A histidine, flanked by an arginine on each side in its helix, gave this site much of its character: it could meet greasy, polar or charged partners, and its neighbors added positive charge. It belonged to the BolA protein from Pentapetalae, and the sequence modelled may be only one domain of that protein. The binder was a nanobody, a single antibody domain that reaches its target mainly through three loops, CDR1, CDR2 and CDR3. Structures and binding outcomes alike were computed, and none has been measured.

Target sequence: MASRAVASRAIRIKTKLSSELKPVLIDVEDVSHQHAGHAAVKHSGSGGETHFNVKIVSDKFDGQSLVKRHRMVYGLLDDELGSGLHALSIVAKTPKEA

Starting nanobody: QVQLVESGGGLVQAGGSLRLSCTASGYTGGIVVMAWYRQAPGKERELVAAILRSGFADYADSVKGRFTISRDNTKNTVSLQMDSLKPEDTAVYYCNALSFEPRIRRLRDFWGQGTQVTVSS

Computed backbone of the complex, before any changes:
């Protein structure tokens, strides 16, 4: 089967956001539907890792509007967005809002 | 590209109400946040309220409890219900969409042309 030496996009996203935002909760879910209907498909990277749901709870969002929170997260993931990440659904809250 | 068209502005006495509406057209599938901003003469444009596709919303402190943002995802319409209006709310109100544009792989802001709200004493 194909190479697998590099970290998955899910892991790279989680690592980057954890490092920069120091969240009390982070959940990164790959929702790329290309894999859902193909139970026999082995892990490959060719048809997946394009659509993610991201939930982040961080004090770094305190005092930041929803617009600014989205700009912050998208900016942190610029490399992923430029290299195959097609869509993000983001829930970015402070601990008080969670 | 996203096009935004606002409506609902006008003149109202203090204590009154107005409802602003904004409809998005074009490529709307990338819109991640819709918002209302306002700009009073001699002031910078400021965020008034924003809403996610999920319905989760936030507000500027100066309008909390008086303004309500809502969103109709099937019509790609965002509305701002403005109650208990004050002269300080006088401004041009702008609809904004923050959209992820897949062709350029970047977030972009799209703006309406603005609608005047004037609150008289």
């Amino acid at each position: 089967m194909a190479s697998r030496a590099v970290a998955s996009r899910a892991i790279r996203i989680k690592t980057k956001l954890s490092s920069e935002l120091k969240p009390v909760l982070i959940d990164v879910e790959d929702v790329s539907h290309q894999h859902a209907g193909h139970a026999a498909v082995k892990h490959s990277g060719s048809g997946g890792e394009t659509h993610f749901n991201v939930k982040i709870v961080s004090d770094k969002f305190d005092g930041q509007s929803l617009v600014k929170r989205h700009r912050m997260v998208y900016g942190l993931l610029d490399d992923e967005l430029g290299s195959g990440l097609h869509a993000l659904s983001i829930v970015a809250k402070t601990p008080k809002e969670a | 590209q996203v096009q935004l068209v606002e409506s609902g502005g006008g003149l109202v006495q203090a204590g009154g109400s107005l409802r602003l509406s904004c409809t998005a057209s074009g490529y709307t599938g990338g819109i991640v946040v819709m918002a209302w901003y306002r700009q009073a003469p001699g002031k910078e444009r400021e965020l008034v309220a924003a809403i996610l596709r999920s319905g989760f919303a936030d507000y500027a402190d100066s309008v909390k409890g008086r303004f309500t943002i809502s969103r109709d995802n099937t019509k790609n319409t965002v509305s701002l219900q403005m109650d208990s209006l004050k002269p300080e709310d006088t401004a041009v109100y702008y609809c904004n969409a923050l959209s992820f544009e897949p062709r350029i792989r970047r977030l972009r802001d799209f703006w309406g042309q603005g609608t005047q709200v004037t609150v008289s004493s």

Residues were numbered sequentially along each chain as shown, not by an antibody scheme. On the target, the modelled site combined a helical face (Leu66, Val67, His70, Arg71, Tyr74 and Leu81) with the edge of a strand that included Lys93. In the starting design, binder residues Val32 and Val33 of CDR1 lay against target His70, and Val33 also touched Val67. From CDR2, Leu52 and Phe56 covered target Leu66, while Asp58 hydrogen-bonded to that residue's backbone. From CDR3, Leu98 rested on target Arg71, Phe100 on Tyr74 and Leu81, and Leu107 on Tyr74; Arg105 reached Leu81 and Gly82, and Asp109 formed a salt bridge with Arg71. Each variant below was built on the best design so far, called the incumbent.

The first variant carried F100W, in CDR3. Predicted binding was essentially unchanged, so the incumbent stayed. Phe100 had lain against target Tyr74 and Leu81; Trp100 kept both neighbors and added a side-chain hydrogen bond to the backbone of His86. Elsewhere, binder Leu107 gained contact with target Arg71, while Leu98 lost its contact there and Arg105 moved off Leu81. The new bond was probably offset by these losses, and either aromatic ring appeared able to fill the position.

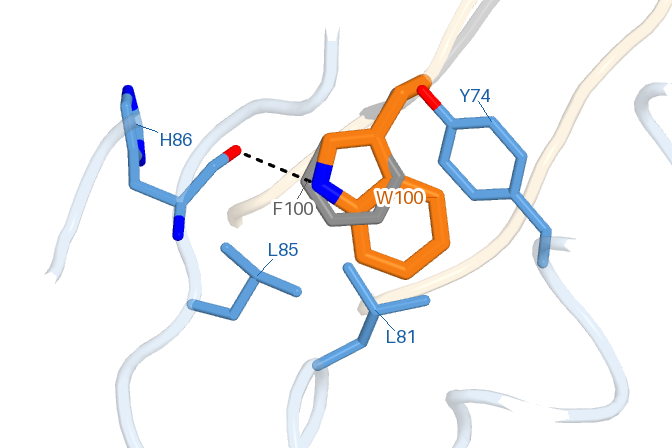
The F100W swap, with the old side chain in gray, the new one in orange and target residues Tyr74, Leu81, Leu85 and His86 in blue. Throughout, dashed lines are the polar contacts of just the one model drawn; some don't hold up in repeat predictions, and the text doesn't count them.

In the next variant the swap was L107Q, also in CDR3. It was strongly disfavored by the calculation and was not carried forward. Leu107 had set a nonpolar side chain against the ring of target Tyr74. With Gln107 the model gave no trustworthy placement, so there were no new contacts to compare. A plausible reason is that a polar amide was a poor replacement for a greasy side chain against that ring.

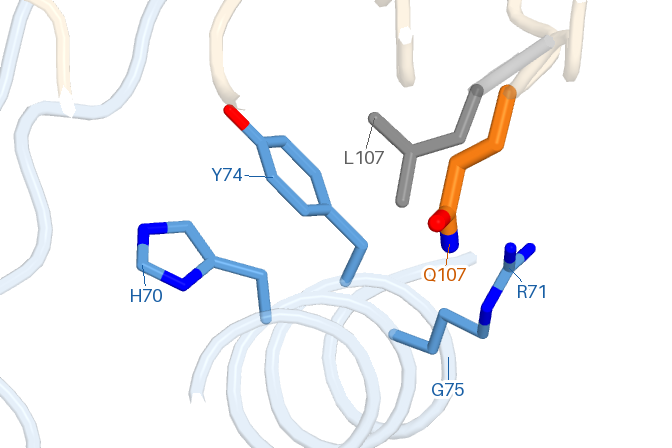
The L107Q swap near target residues His70, Arg71, Tyr74 and Gly75.

R105N came next, further along the same loop. Predicted binding was weaker, and the incumbent was kept. Arg105 had spanned target Leu81 and Gly82, with a side-chain hydrogen bond to the backbone of Gly82. The shorter Asn105 stayed at Leu81, bonding to its backbone instead, and no longer touched Gly82. Asparagine offers little nonpolar surface to a leucine, which may have contributed to the decline.

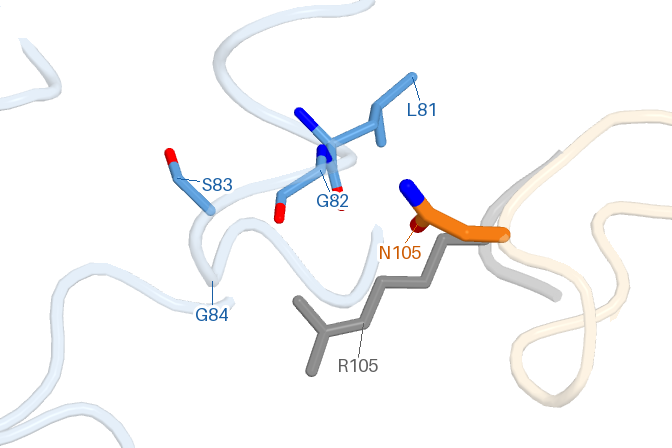
The R105N swap near target residues Leu81, Gly82, Ser83 and Gly84.

Three swaps were then made together: D58N in CDR2, with F100L and L107I in CDR3. The combination ranked far lower, and none of it was retained. In the incumbent, Asp58 bonded to the backbone of target Leu66, Phe100 covered Tyr74 and Leu81, and Leu107 lay on Tyr74. The model could not place the new side chains reliably. The set removed a negative charge and an aromatic ring and reshaped a nonpolar contact, but the loss cannot be assigned to any one of these changes.

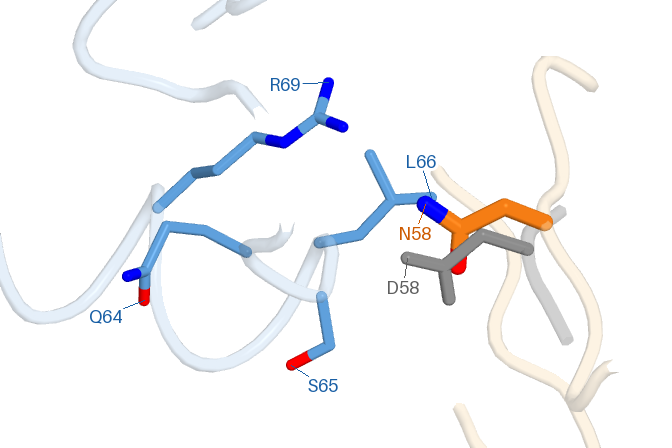
The D58N swap, one of three in this variant, near target residues Gln64, Ser65, Leu66 and Arg69.

Another variant tested L107D alone. It was expected to reduce affinity by a large margin, and the incumbent held its place. Leucine's contact with target Tyr74 was replaced by a charged side chain for which no dependable position emerged. Although target Arg71 was close by, its positive charge did not rescue the swap. As with glutamine, the likely difficulty was the loss of nonpolar character at this position.

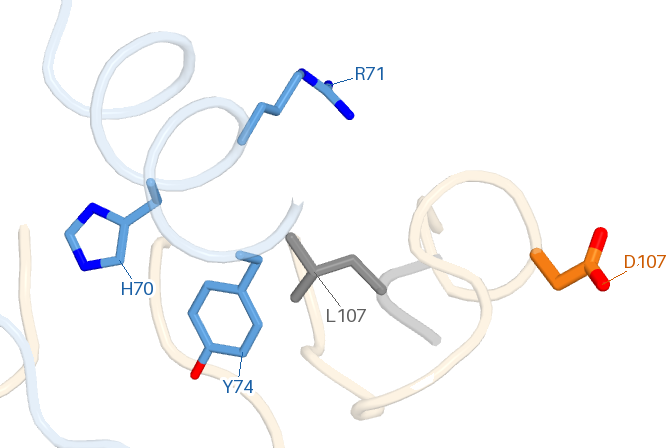
The L107D swap, laid onto the incumbent's pose, near target residues His70, Arg71 and Tyr74.

V33L altered CDR1, where the side chain faced the target helix. Predicted binding was stronger, and this variant became the incumbent. Val33 had touched target Val67 and His70; Leu33 instead met Leu66 and Val67, while neighboring Val32 gained contact with Tyr74. The longer nonpolar side chain probably suited this greasy stretch of helix better than valine did.

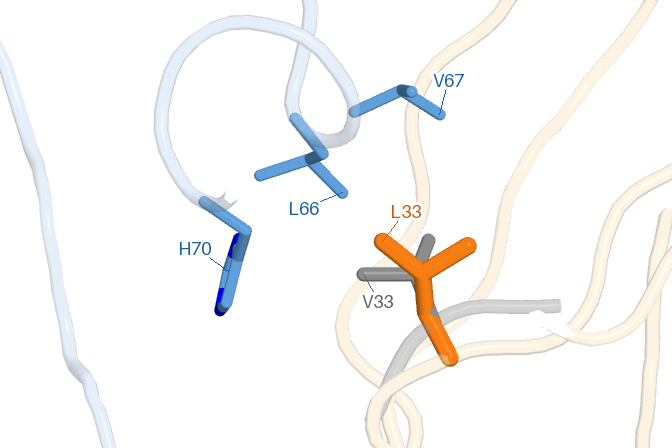
The V33L swap near target residues Leu66, Val67 and His70.

On that background, A50F placed a large ring at the start of CDR2. The predicted effect was strongly negative, and the swap was dropped. Ala50 had only grazed target Leu66 and Val67, which suggests a close approach with little spare room. Phe50 could not be positioned with any confidence. Its bulk was probably too great for the space between the binder and the helix.

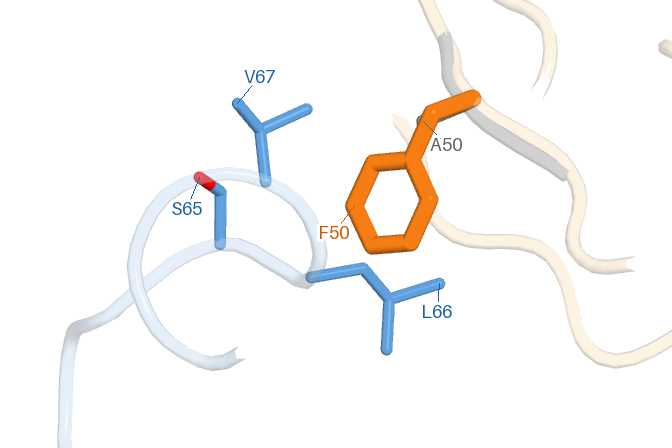
The A50F swap, laid onto the incumbent's pose, near target residues Ser65, Leu66 and Val67.

R105E returned to CDR3 and reversed the charge at that position. The variant was disfavored by the calculation, and the incumbent remained. Arg105 had lain against target Gly82, and Glu105 did the same, so the modelled contacts did not explain the drop.

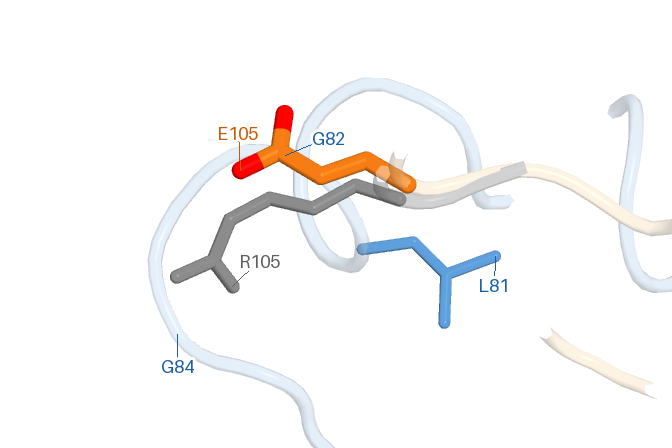
The R105E swap near target residues Leu81, Gly82 and Gly84.

With L52E, a nonpolar CDR2 side chain gave way to an acidic one. This swap was expected to enhance affinity, and it was carried forward. Leu52 had touched target Leu66 and His70. Glu52 kept both, extended to Val91, and formed hydrogen bonds with His70 and with the backbone of Ala92. An acidic side chain could satisfy polar groups on the helix and the strand together, which leucine could not, and this is the likeliest source of the gain.

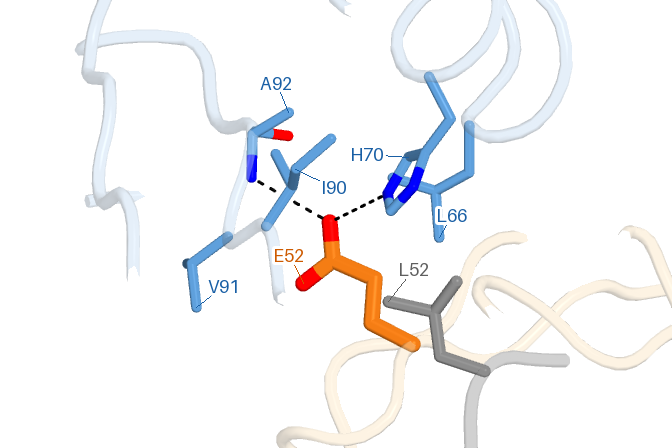
The L52E swap near target residues Leu66, His70, Ile90, Val91 and Ala92.

The following variant combined D58G in CDR2 with P102Y and R105T in CDR3. It ranked higher than the incumbent and replaced it. The contacts alone would not have suggested this. Asp58 had bonded to the backbone of target Leu66, whereas Gly58 merely skimmed that residue. Pro102 had grazed His86, but Tyr102 held no lasting contact. Arg105 gave up its bond to the backbone of Gly82, and Thr105 sat lightly near Leu81. The one visible gain was at binder Ala50, which now lay against Leu66. Removing the larger Asp58 may have let CDR2 settle closer, but the three swaps arrived together and their shares could not be separated.

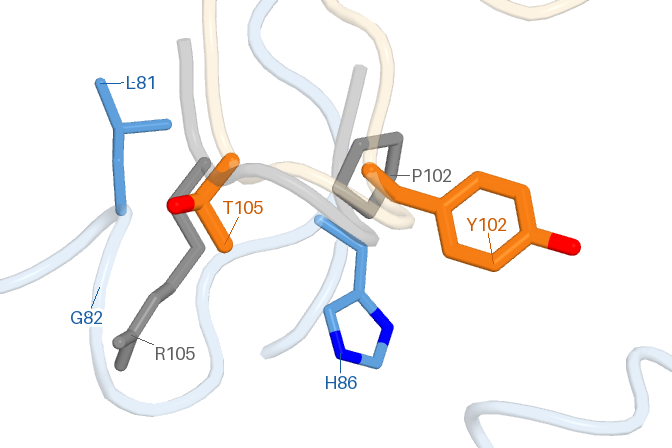
The R105T and P102Y swaps, two of three in this variant, near target residues Leu81, Gly82 and His86.

A50L, E52F and L98N were introduced together, the first two in CDR2 and the third in CDR3. Predicted binding was far weaker, and the incumbent was unchanged. Before the swaps, Ala50 touched target Leu66, Glu52 made its bonds to His70 and the backbone of Ala92, and Leu98 rested on Arg71. No reliable placement was found for any of the replacements. The variant enlarged a small residue, removed an acid and put a polar group where a nonpolar one had been; any of these could have contributed, and the trial did not distinguish them.

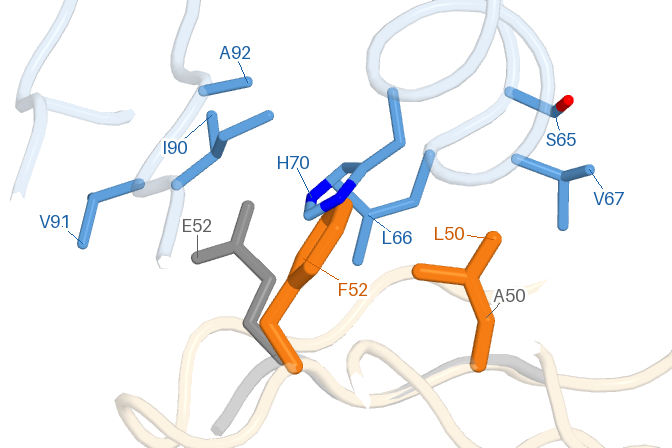
The E52F and A50L swaps, two of three in this variant, laid onto the incumbent's pose near target residues Ser65, Leu66, Val67, His70, Ile90, Val91 and Ala92.

T105G removed the side chain from CDR3 position 105. The calculation disfavored it heavily, and the incumbent stood. Thr105 had made only a light contact with target Leu81, yet the whole predicted pose shifted, leaving Gly105 near Asp78. Binder Leu33 lost Leu66, Val67 and His70. New contacts appeared elsewhere, including a hydrogen bond from Glu52 to Tyr74, but they did not compensate. Glycine makes a chain more flexible, so the swap may have loosened the loop rather than simply costing one contact.

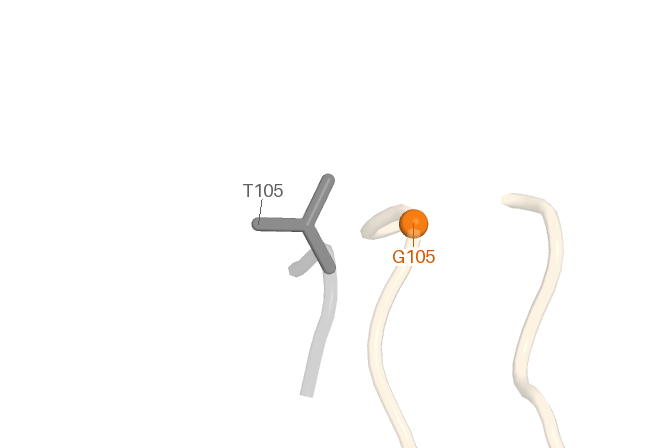
The T105G swap, with the earlier binder laid onto the new pose and no target residue close enough to be drawn.

Another triple variant joined E52M and F56G in CDR2 with F100M in CDR3. It ranked far below the incumbent and was set aside. Glu52 had held His70 and the strand, Phe56 had covered target Leu66, Lys93 and Glu97, and Phe100 had met Tyr74, Leu81 and His86. The new side chains had no dependable positions. One acid and two aromatic rings were lost at once, so the damage could not be traced to a single swap.

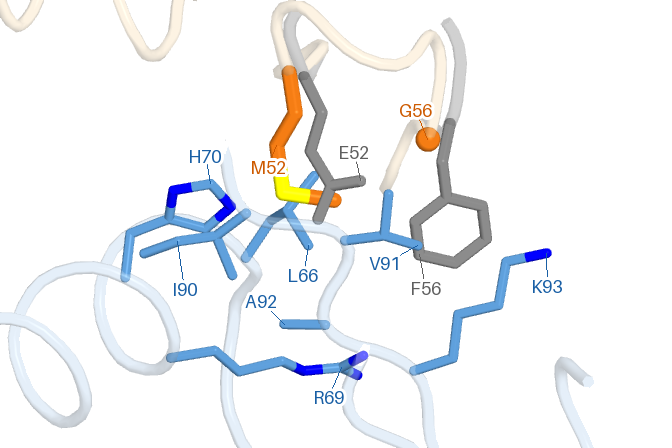
The E52M and F56G swaps, two of three in this variant, laid onto the incumbent's pose near target residues Leu66, Arg69, His70, Ile90, Val91, Ala92 and Lys93.

Y102P restored the starting residue at CDR3 position 102 and left the other accepted swaps in place. The predicted effect was close to nil, and the incumbent was retained. Tyr102 had no lasting contact to lose; Pro102 lay against target His86, and Thr105 gained contact with Leu81. These additions did not register as stronger predicted binding. Tyrosine was therefore probably not essential to the earlier triple variant's gain.

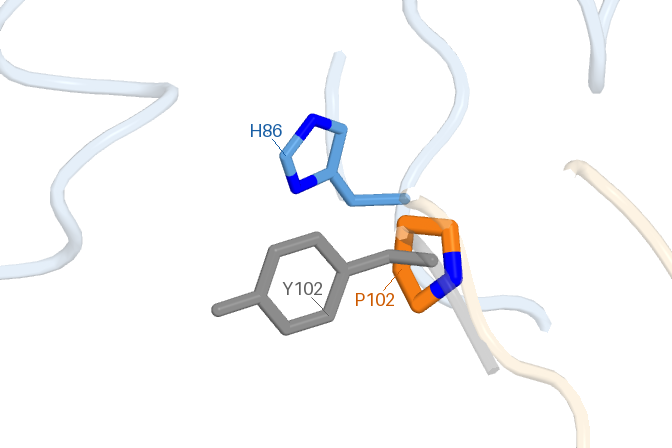
The Y102P swap near target residue His86.

F56L, in CDR2, exchanged an aromatic ring for a smaller nonpolar side chain. Affinity was predicted to fall sharply, and the swap was not kept. Phe56 had bridged target Leu66, Lys93 and Glu97, linking the helix to the strand side of the site. Leu56 retained only Lys93. Being greasy was evidently not enough; the size of the ring probably allowed it to span these residues.

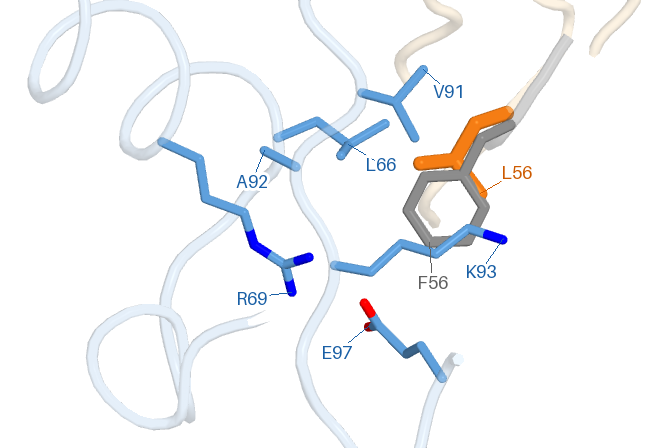
The F56L swap near target residues Leu66, Arg69, Val91, Ala92, Lys93 and Glu97.

In E52Q, glutamine replaced glutamate at nearly the same size but without the charge. Predicted binding was much weaker, and the incumbent was again retained. Glu52 had touched Leu66, His70 and Val91 and bonded to His70 and the backbone of Ala92. Gln52 still found polar partners, bonding to target Tyr74 and the backbone of Ile90, but it lost the Ala92 bond and the contact with Leu66. The negative charge itself seemed to matter beside His70, since a neutral side chain able to form hydrogen bonds did not replace it.

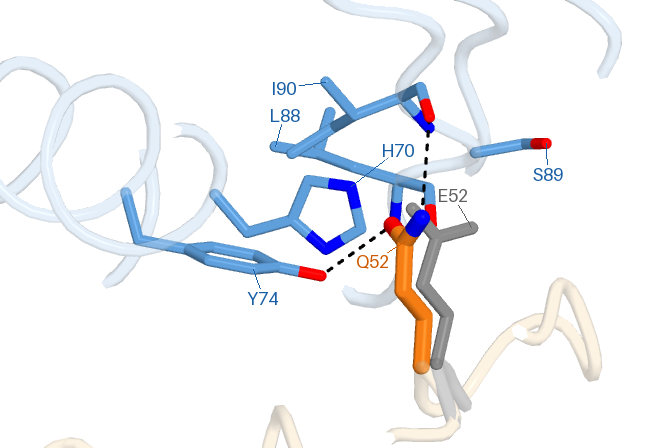
The E52Q swap, with the earlier binder laid onto the new pose, near target residues His70, Tyr74, Leu88, Ser89 and Ile90.

The best design overall was the one carrying V33L, L52E, D58G, P102Y and R105T, and its predicted binding was far stronger than that of the starting nanobody.

Best design: QVQLVESGGGLVQAGGSLRLSCTASGYTGGIVLMAWYRQAPGKERELVAAIERSGFAGYADSVKGRFTISRDNTKNTVSLQMDSLKPEDTAVYYCNALSFEYRITRLRDFWGQGTQVTVSS

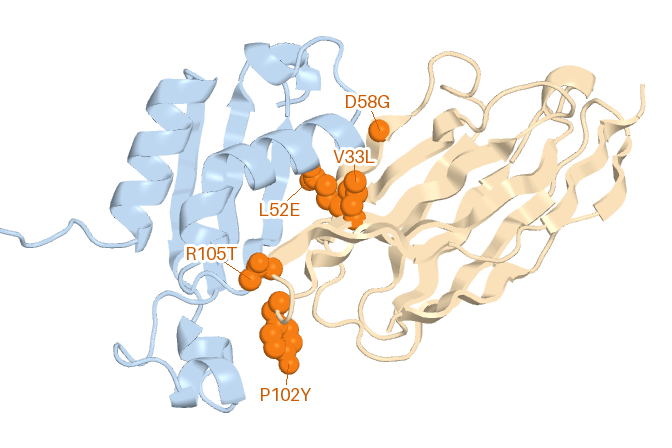
The whole final complex, with the target in pale blue, the binder in pale orange and the side chains that differ from the start shown as orange spheres.

Taken together, the predictions favored a binder that set nonpolar side chains against the target helix and placed one acid where helix and strand met. At position 33, leucine was preferred to valine for covering Leu66 and Val67. At position 52, glutamate was best: leucine was weaker, glutamine far weaker, and phenylalanine and methionine appeared only in failed combinations. Position 56 called for phenylalanine, whose ring reached Leu66, Lys93 and Glu97; leucine was too small a substitute. Position 100 accepted phenylalanine or tryptophan equally, while the nonaromatic replacements were tried only alongside other swaps.

Position 107 favored leucine against Tyr74 and Arg71, and the predictions warned against polar or acidic side chains there. Position 50 favored a small residue, since phenylalanine alone was strongly disfavored; leucine failed too, but in company. At position 105, threonine belonged to the best design, glycine was far worse in its place, and asparagine and glutamate were both weaker than the original arginine. Whether threonine itself improved on arginine was never isolated, nor was the effect of glycine at position 58. Position 102 showed little preference between tyrosine and proline. Val32, Leu98 and Asp109, the last through its salt bridge with Arg71, also contributed modelled contacts, but none was tested alone, so keeping them was the cautious reading rather than a demonstrated need.